Biochemist: The target is the large ribosomal RNA subunit accumulation protein YceD from unclassified Betaproteobacteria, possibly just one domain of it: MSEQVVSDPLKFARGRQSLEGNLPVASMGRLKDGLASEAGIIEYRLSGYLNEEGEPCLRCQVSGALEMICQRCLEPMNYALHVDSVLLLTTDEKLLQDDDPDAPDRILAQQDLPVADLVEEEILLVLPMAPHHPVGECKASAGLSETGKLHPFAALARLKSDKE

The starting design is an 83-residue minibinder: GEKERRDLEERHFLIRLARKVEKNPGFFEGAGLTKEEQSRFVKKVRELAEDYIKSGRYSREAFLREFREEFLEELRRRKEEAQ

Predicted complex (target, then binder):
């Protein structure tokens, strides 16, 4: 399977270029710890443009579904994946380290930018850390409080190896 | 070199993750925490991210593991208070 790259991200953005593709879930190794299954394919679209200030940007859109493990009942769950993020291209690596909470998200305008790596990272940033079924869809009612909140012991079942 | 480049990339990821946690209180939705507990836990996650950045430890996996340990410790504390 050939891997898509953006050879010159600044030209890609200035030229308002776009590309589309699919990624097998199994190919995204950094997601595996949170998945109930590696089956499936996600779709992506990467678009370049200049914002209102004339600055080069990438828009990353991802859609699909992931099978994750519900933290309420510990059974598999289908998670509807939607990403729509904007990254400001920069040639200054120091700006990537700007931890001001109001600073924009940035990406380095590196030559031969690997699209699959970019897509995987954007997915990682939107995944919930405690995914759960929609209210009322868990099979194990014993894991719910009177308010439908997650039963504390259900979360501990995933960490039974607590011997250090 | 390559190690320094990877360290900067992981630091950048942690900065972006910390912003997401601050702006998305739904991180703890369904975990059974009160609003006060959720606020305290968000603060702990921020402090952990800042410690990682200051210490030069830029491992995303280590950060997430420590985050989960703090989450489970909070659940254990709630169990002790309910007895």
């Amino acid at each position: 399977m050939s891997e898509q790259v953006v050879s010159d991200p600044l030209k890609f953005a200035r030229g308002r270029q776009s590309l589309e593709g699919n990624l097998p879930v199994a190919s995204m190794g950094r997601l595996k710890d949170g998945l109930a299954s590696e089956a499936g394919i996600i779709e992506y679209r990467l678009s370049g443009y200049l914002n209102e200030e004339g600055e080069p940007c990438l828009r990353c859109q991802v859609s699909g579904a992931l099978e994750m493990i519900c933290q309420r009942c510990l059974e598999p769950m289908n998670y509807a994946l939607h990403v729509d993020s904007v990254l400001l291209l920069t040639t200054d690596e120091k700006l990537l380290q700007d931890d001001d909470p109001d600073a924009p998200d940035r990406i380095l305008a590196q030559q031969d930018l690997p699209v699959a790596d970019l897509v995987e990272e954007e997915i990682l940033l939107v995944l919930p850390m405690a995914p759960h079924h929609p209210v009322g869809e868990c099979k194990a009612s014993a894991g719910l409080s009177e308010t439908g909140k997650l039963h504390p012991f259900a979360a501990l079942a995933r960490l039974k190896s607590d011997k250090e | 070199g390559e190690k320094e480049r990877r360290d900067l990339e992981e630091r950048h990821f942690l900065i972006r993750l910390a912003r997401k946690v601050e702006k998305n209180p739904g991180f703890f939705e369904g975990a059974g925490l009160t609003k006060e507990e959720q606020s305290r836990f968000v603060k702990k996650v921020r402090e952990l991210a800042e410690d990682y950045i200051k210490s030069g430890r830029y491992s995303r996996e280590a950060f997430l593991r420590e985050f989960r340990e703090e989450f489970l410790e909070e659940l254990r504390r709630r169990k002790e208070e309910a007895q």

How does it sit?

Structural biologist: All structures and binding outcomes here are predictions, not measurements. The binder's first helix makes most of the contacts. Its Phe13 and Leu17 rest against target Leu125, while its Arg16 and Arg19 reach an acidic target loop running from Asp98 to Asp105. Binder Phe27, in a loop, and Phe67, in the third helix, meet target Met129. Further along that helix, Leu72 lies against target Leu156 and Leu159.

Biochemist: Take that as the baseline. If it acquires Arg60 to Asp, which way would binding move?

Structural biologist: Downward, by the prediction. Arg60, in the third helix, sits near target Arg30, so reversing its charge looks attractive. But Asp60 finds no lasting partner, the binder moves, and its Leu8 and Arg11 lose hydrogen bonds to target Gln97.

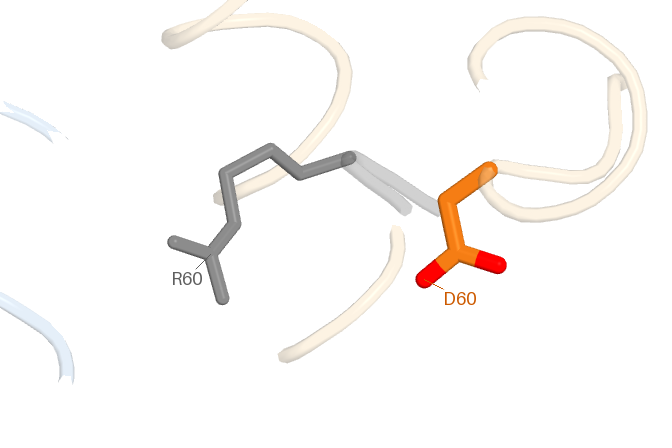
Arg60 to Asp, with the old binder overlaid on the new pose and no target residue near enough to draw; close-ups show old side chains gray, new ones orange and target residues blue. The close-ups each come from a single predicted structure, whose polar contacts are dashed; some don't hold up in repeat predictions, and the text doesn't count them.

Biochemist: Before I order Arg19 to Leu, Phe67 to His and Leu75 to Phe together, do they hurt binding?

Structural biologist: Yes, predicted binding suffers. Arg19 forms a salt bridge with target Asp105 and hydrogen bonds to the backbone of Asp98 and Asp100. Leucine can only lean on that loop. His67 hardly reaches target Met129, and position 75 stays unengaged. Either loss could matter.

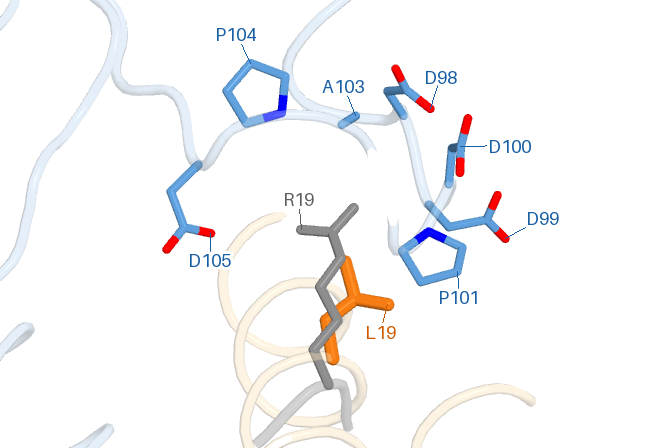
Arg19 to Leu, with target Asp98 through Asp105.

Biochemist: Say what Arg5 to Phe, Phe13 to Tyr and Arg19 to Glu do to the interaction.

Structural biologist: They loosen it greatly in the prediction, leaving no reliable placement for the binder. Arg5 has no regular partner to lose, but Tyr13 would bring a hydroxyl toward target Leu124 and Leu125, and Glu19 would face aspartates. Repulsion is plausible, though the mutations aren't separated.

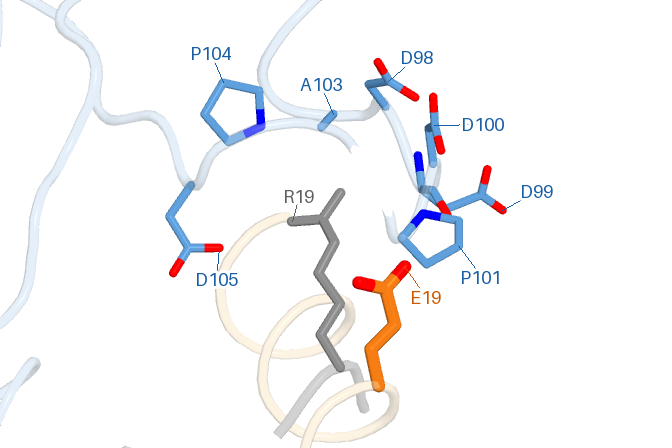
Arg19 to Glu, with target Asp98 through Asp105.

Biochemist: Does Lys79 to Arg strengthen binding?

Structural biologist: No, computed binding stays about the same. Late in the third helix, Lys79 lies against target Phe153, whereas arginine only grazes target Arg72 and Ala142. The binder resettles, trading some contacts for others.

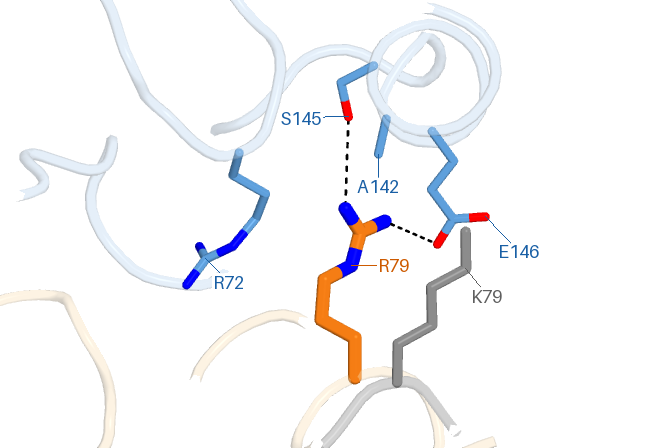
Lys79 to Arg, with the old binder overlaid on the new pose, and target Arg72, Ala142, Ser145 and Glu146.

Biochemist: Does the Phe27 to Met mutant retain less affinity than the baseline?

Structural biologist: No, it is expected to retain about the same. Both side chains touch target Met129, which suggests that this hydrophobic contact needs no aromatic ring.

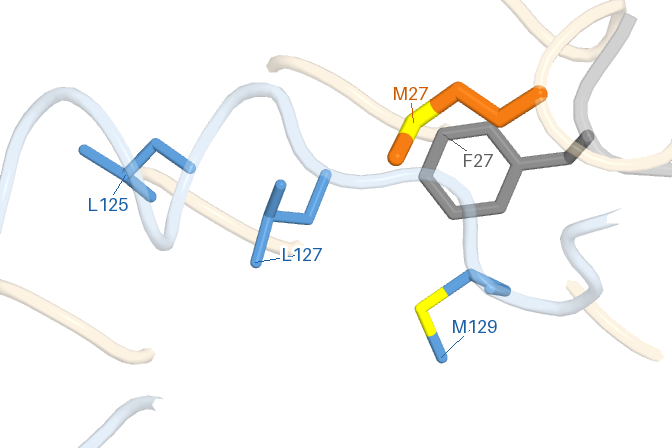
Phe27 to Met, with target Leu125, Leu127 and Met129.

Biochemist: Up, down or flat for Glu29 to Leu, Arg60 to Asp and Leu72 to Met together?

Structural biologist: Down, as modelled. Asp60 does form a salt bridge with target Arg30 here, yet both hydrogen bonds to the backbone of target Gln97 go again. Met72 keeps target Leu156 and swaps Leu159 for Ala157, while loop position 29 stays peripheral. A new salt bridge doesn't guarantee a better interface.

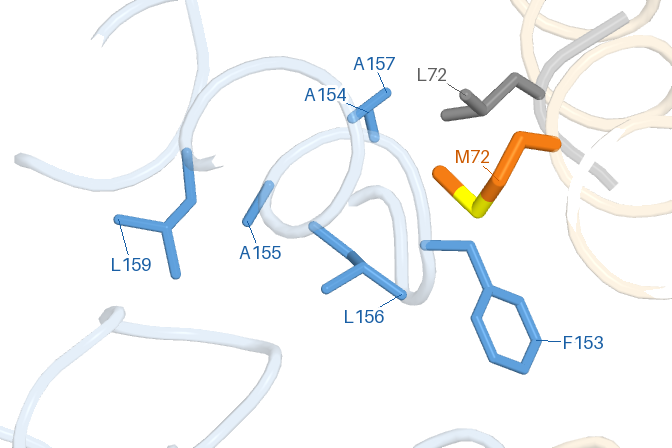
Leu72 to Met, with target Phe153 through Ala157 and Leu159.

Biochemist: Suppose the baseline gains Ile15 to Arg, Phe27 to Tyr and Arg68 to Tyr. Where does binding go?

Structural biologist: Most likely downward. Ile15 lies against target Gln97 and Asp99, and arginine adds a salt bridge to the latter. Tyr27 keeps target Met129, and Tyr68 newly reaches target Pro152 and Phe153. Those look like gains, so the local contacts don't explain the drop, although the binder shifts and loses its bonds to the Gln97 backbone.

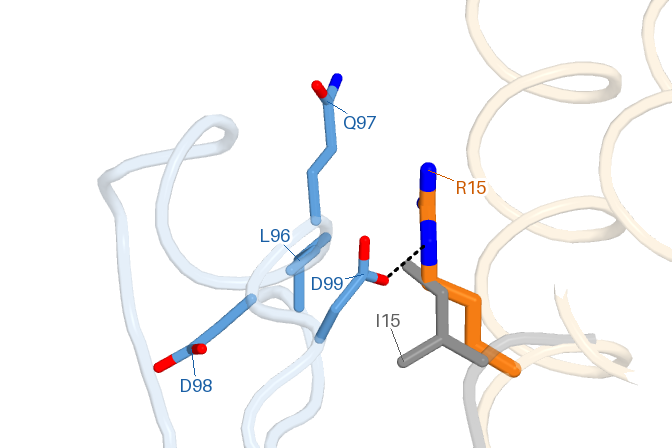
Ile15 to Arg, with target Leu96 through Asp99.

Biochemist: Would ordering Arg5 to Leu, Ala31 to Val, Glu70 to Leu and Leu72 to Glu in one mutant cost me binding?

Structural biologist: Yes, the prediction is weaker. Positions 5 and 70 stay out of contact, and Val31 just brushes target Ala130. Glu72 gives up target Leu156 and Leu159, as one might expect of a charge facing leucines, but it can't be singled out.

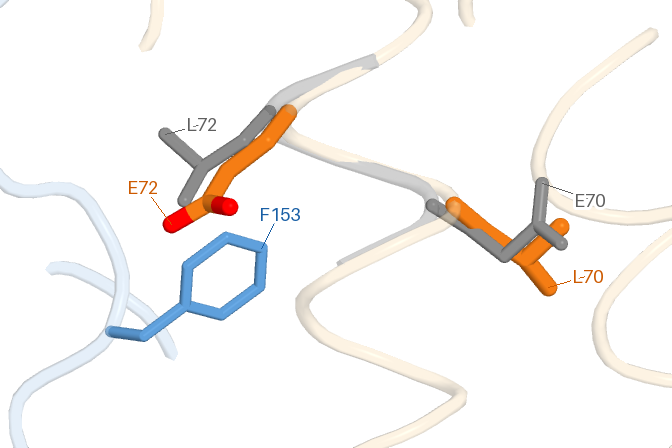
Leu72 to Glu and Glu70 to Leu, with the old binder overlaid on the new pose, and target Phe153.

Biochemist: What do Leu8 to Ala, Arg16 to Tyr, Arg19 to Glu and Phe27 to His do to the interaction?

Structural biologist: They are predicted to loosen it severely, and no trustworthy pose emerges. Tyrosine cannot replace Arg16's salt bridges to target Asp105 and Glu122, and Glu19 would again face acids. Ala8 and His27 also offer less hydrophobic surface to target Gln97 and Met129. I suspect the charges most.

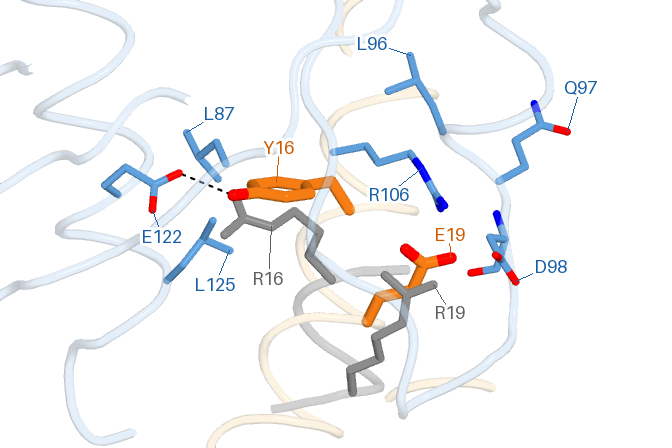
Arg16 to Tyr and Arg19 to Glu, with target residues including Asp98, Glu122 and Leu125.

Biochemist: Does Leu72 to Val make binding stronger?

Structural biologist: No, predicted binding hardly changes. The shorter valine leaves target Leu156 and Leu159 and only skims Gln71. As the binder adjusts, its Arg11 pairs with target Asp99 and its Phe71 meets target Ala130, perhaps compensating. So losing those leucine contacts need not be costly.

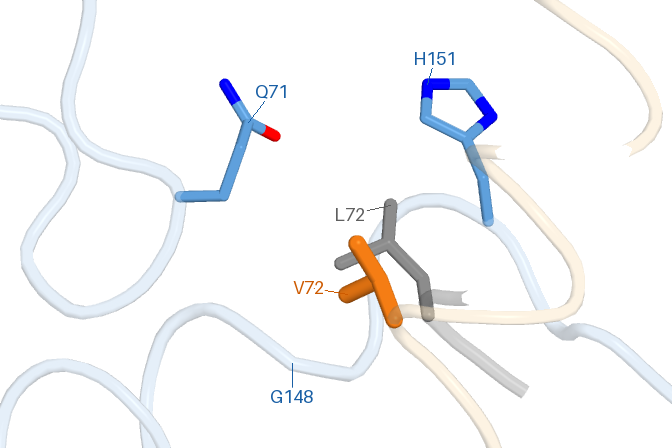
Leu72 to Val, with the old binder overlaid on the new pose, and target Gln71, Gly148 and His151.

Biochemist: Does a mutant with Arg19 to Lys, Phe27 to Ile and Lys79 to Glu retain less affinity?

Structural biologist: No, it is predicted to hold more, and it becomes the baseline. Lys19 lacks arginine's salt bridge but hydrogen-bonds to the backbone of target Asp98, Asp100 and Ala103, whose carbonyls suit an ammonium group. Ile27 keeps target Met129. Glu79 exchanges target Phe153 for a salt bridge with Arg72. The credit belongs to the set.

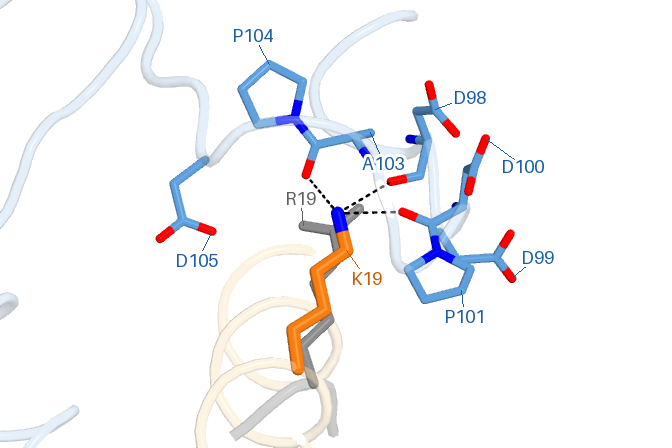
Arg19 to Lys, with target Asp98 through Asp105.

Biochemist: Up, down or flat for Arg68 to Tyr alone?

Structural biologist: The prediction goes down. In this baseline, Arg68 lies along target Gln71 and Ala130 and hydrogen-bonds to the backbone of Met129. Tyrosine touches target Met129, Leu156 and Leu159 but loses that bond, and the first helix sheds contacts with target Gln97. Extra hydrophobic contact apparently doesn't make up for that.

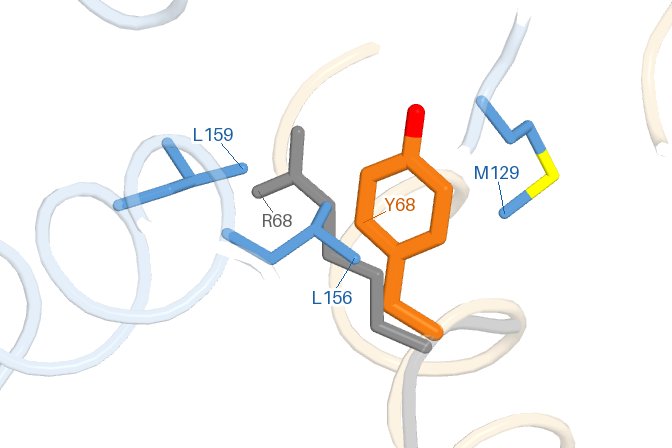
Arg68 to Tyr, with the old binder overlaid on the new pose, and target Met129, Leu156 and Leu159.

Biochemist: If the baseline takes on Ile15 to Glu, which way does binding move?

Structural biologist: Downward, most likely. Glutamate loses isoleucine's contact with target Asp99 and scarcely meets Gln97, while binder Leu8 and Arg11 lose their hydrogen bonds to Gln97. An acid beside an acidic loop is probably unwelcome. Since the Arg15 mutant also fell, isoleucine's shape may matter too.

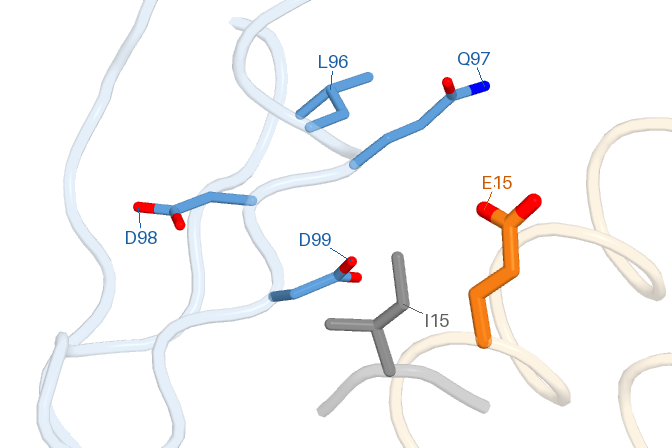
Ile15 to Glu, with target Leu96 through Asp99.

Biochemist: Before Arg11 to Met, Leu17 to Lys, Phe67 to Leu and Leu75 to Met go on the order sheet, does the combination hurt?

Structural biologist: No, it is predicted to help, and all four carry into the baseline. Lys17 stays against target Leu125 and adds hydrogen bonds to the backbone of Leu124, Leu125 and Leu127. Met75 moves from target Arg72 to His132 and Phe153, whose rings suit a flexible, nonpolar side chain. Leu67 keeps target Met129. Met11 touches target Gln97 without arginine's hydrogen bonds, so those are evidently dispensable here.

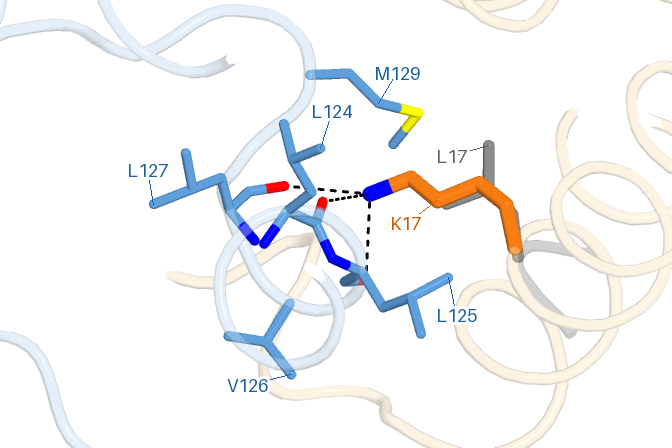
Leu17 to Lys, with target Leu124 through Leu127 and Met129.

Biochemist: Tell me what Lys17 to Met does to the interaction.

Structural biologist: Nothing notable in the prediction. Methionine keeps target Leu125 and drops the backbone bonds, while binder Arg16 and Glu61 gain salt bridges to target Glu121 and Arg30. That cautions against crediting lysine's bonds for the preceding gain. Lys17 stays.

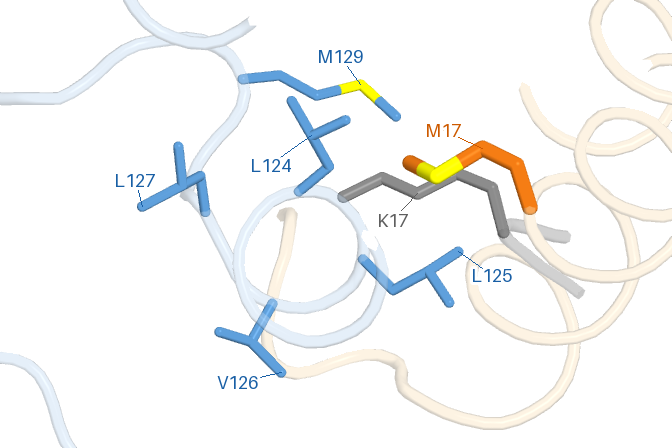
Lys17 to Met, with target Leu124 through Leu127 and Met129.

Biochemist: Does Arg60 to Tyr strengthen binding?

Structural biologist: No, predicted binding gets much weaker. In this baseline, Arg60 rests against target Arg30 and forms a salt bridge with Glu121. Tyrosine touches target Arg30 and Leu124 but cannot make that bridge. With aspartate also faring worse, I infer that arginine suits this spot despite its positive neighbour.

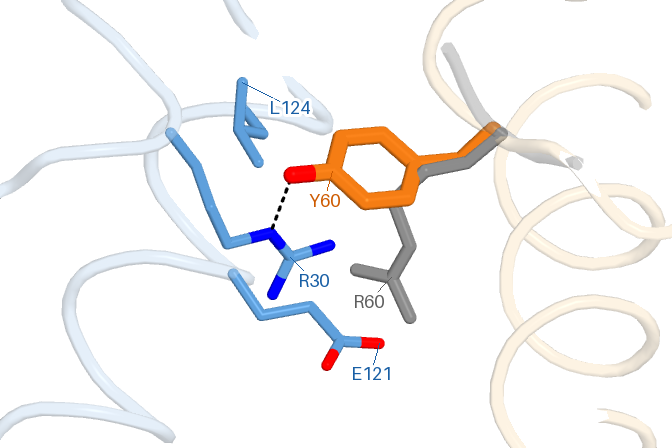
Arg60 to Tyr, with target Arg30, Glu121 and Leu124.

Biochemist: Does the Glu9 to Lys mutant retain less affinity?

Structural biologist: No, its computed affinity is higher, making it the baseline. Glu9, in the first helix, has no regular partner, and lysine only brushes target Gln110. Far away, binder Glu73 gains a salt bridge with target Lys160. Added positive charge may suit this acidic target, but the local contacts explain little.

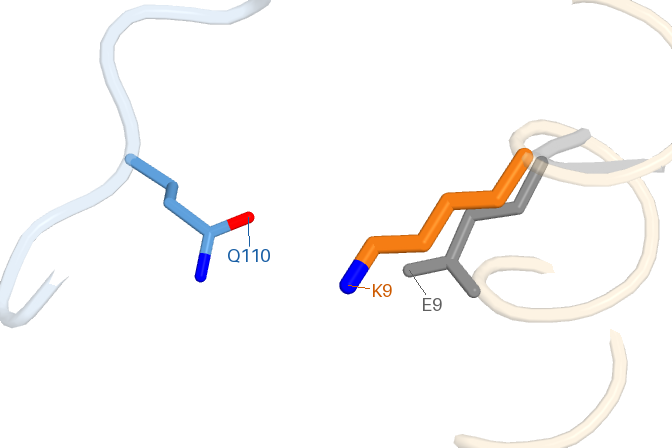
Glu9 to Lys, with target Gln110.

Biochemist: And Glu10 to Ala: up, down or flat?

Structural biologist: Sharply down in the prediction. Glu10 only grazes target Arg30, and alanine has no lasting contact. Binder Arg60 also loses Arg30, while Lys23 and Ile27 lose target Pro101 and Met129. Glu10 might offset the charge of the two arginines, but its slight contact doesn't account for so large a fall.

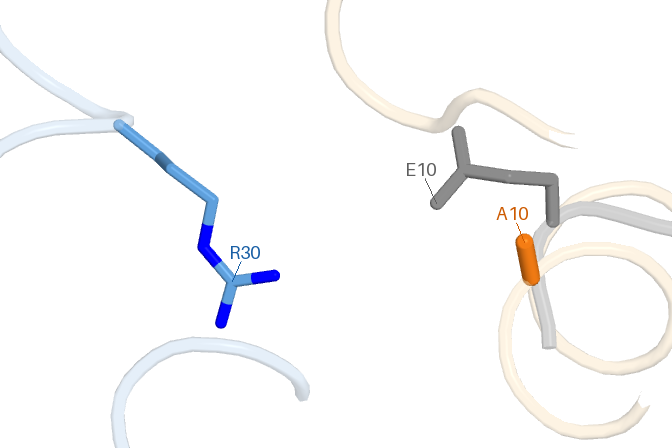
Glu10 to Ala, with target Arg30.

Biochemist: Which design comes out best overall?

Structural biologist: The baseline with Lys9, which also carries Met11, Lys17, Lys19, Ile27, Leu67, Met75 and Glu79. Its predicted binding is far better than the start's, and its interface is modelled with confidence. Its sequence is: GEKERRDLKEMHFLIRKAKKVEKNPGIFEGAGLTKEEQSRFVKKVRELAEDYIKSGRYSREAFLRELREEFLEEMRRREEEAQ

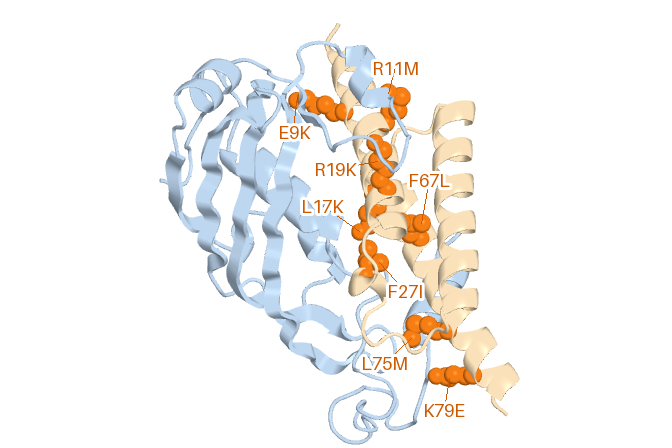
The final complex, with the target pale blue, the binder pale orange and side chains that differ from the start as orange spheres.

Biochemist: So what does this target want from a binder?

Structural biologist: The predictions favor a first helix presenting positive side chains to the target's acids: Arg16 and Lys20 for Asp105, Arg16 also for Glu122, and Lys19 for the loop backbone. Beside them, binder Phe13 covers target Leu124 and Leu125, and Ile15 fits against Gln97 and Asp99. Position 17 takes lysine or methionine, and position 9 prefers lysine to glutamate.

They also favor hydrophobic side chains at binder positions 27 and 67 around target Met129, with no need for rings. The third helix does best with Arg60 near target Glu121, Arg68 along Met129 and Ala130, Met75 against Phe153 and Glu79 paired with Arg72, though those last two arrive only alongside other mutations.

The predictions argue against acids at binder positions 15 and 60, and probably 19, against tyrosine at 60 or 68, and against trimming Glu10 to alanine, however minor its contact looks.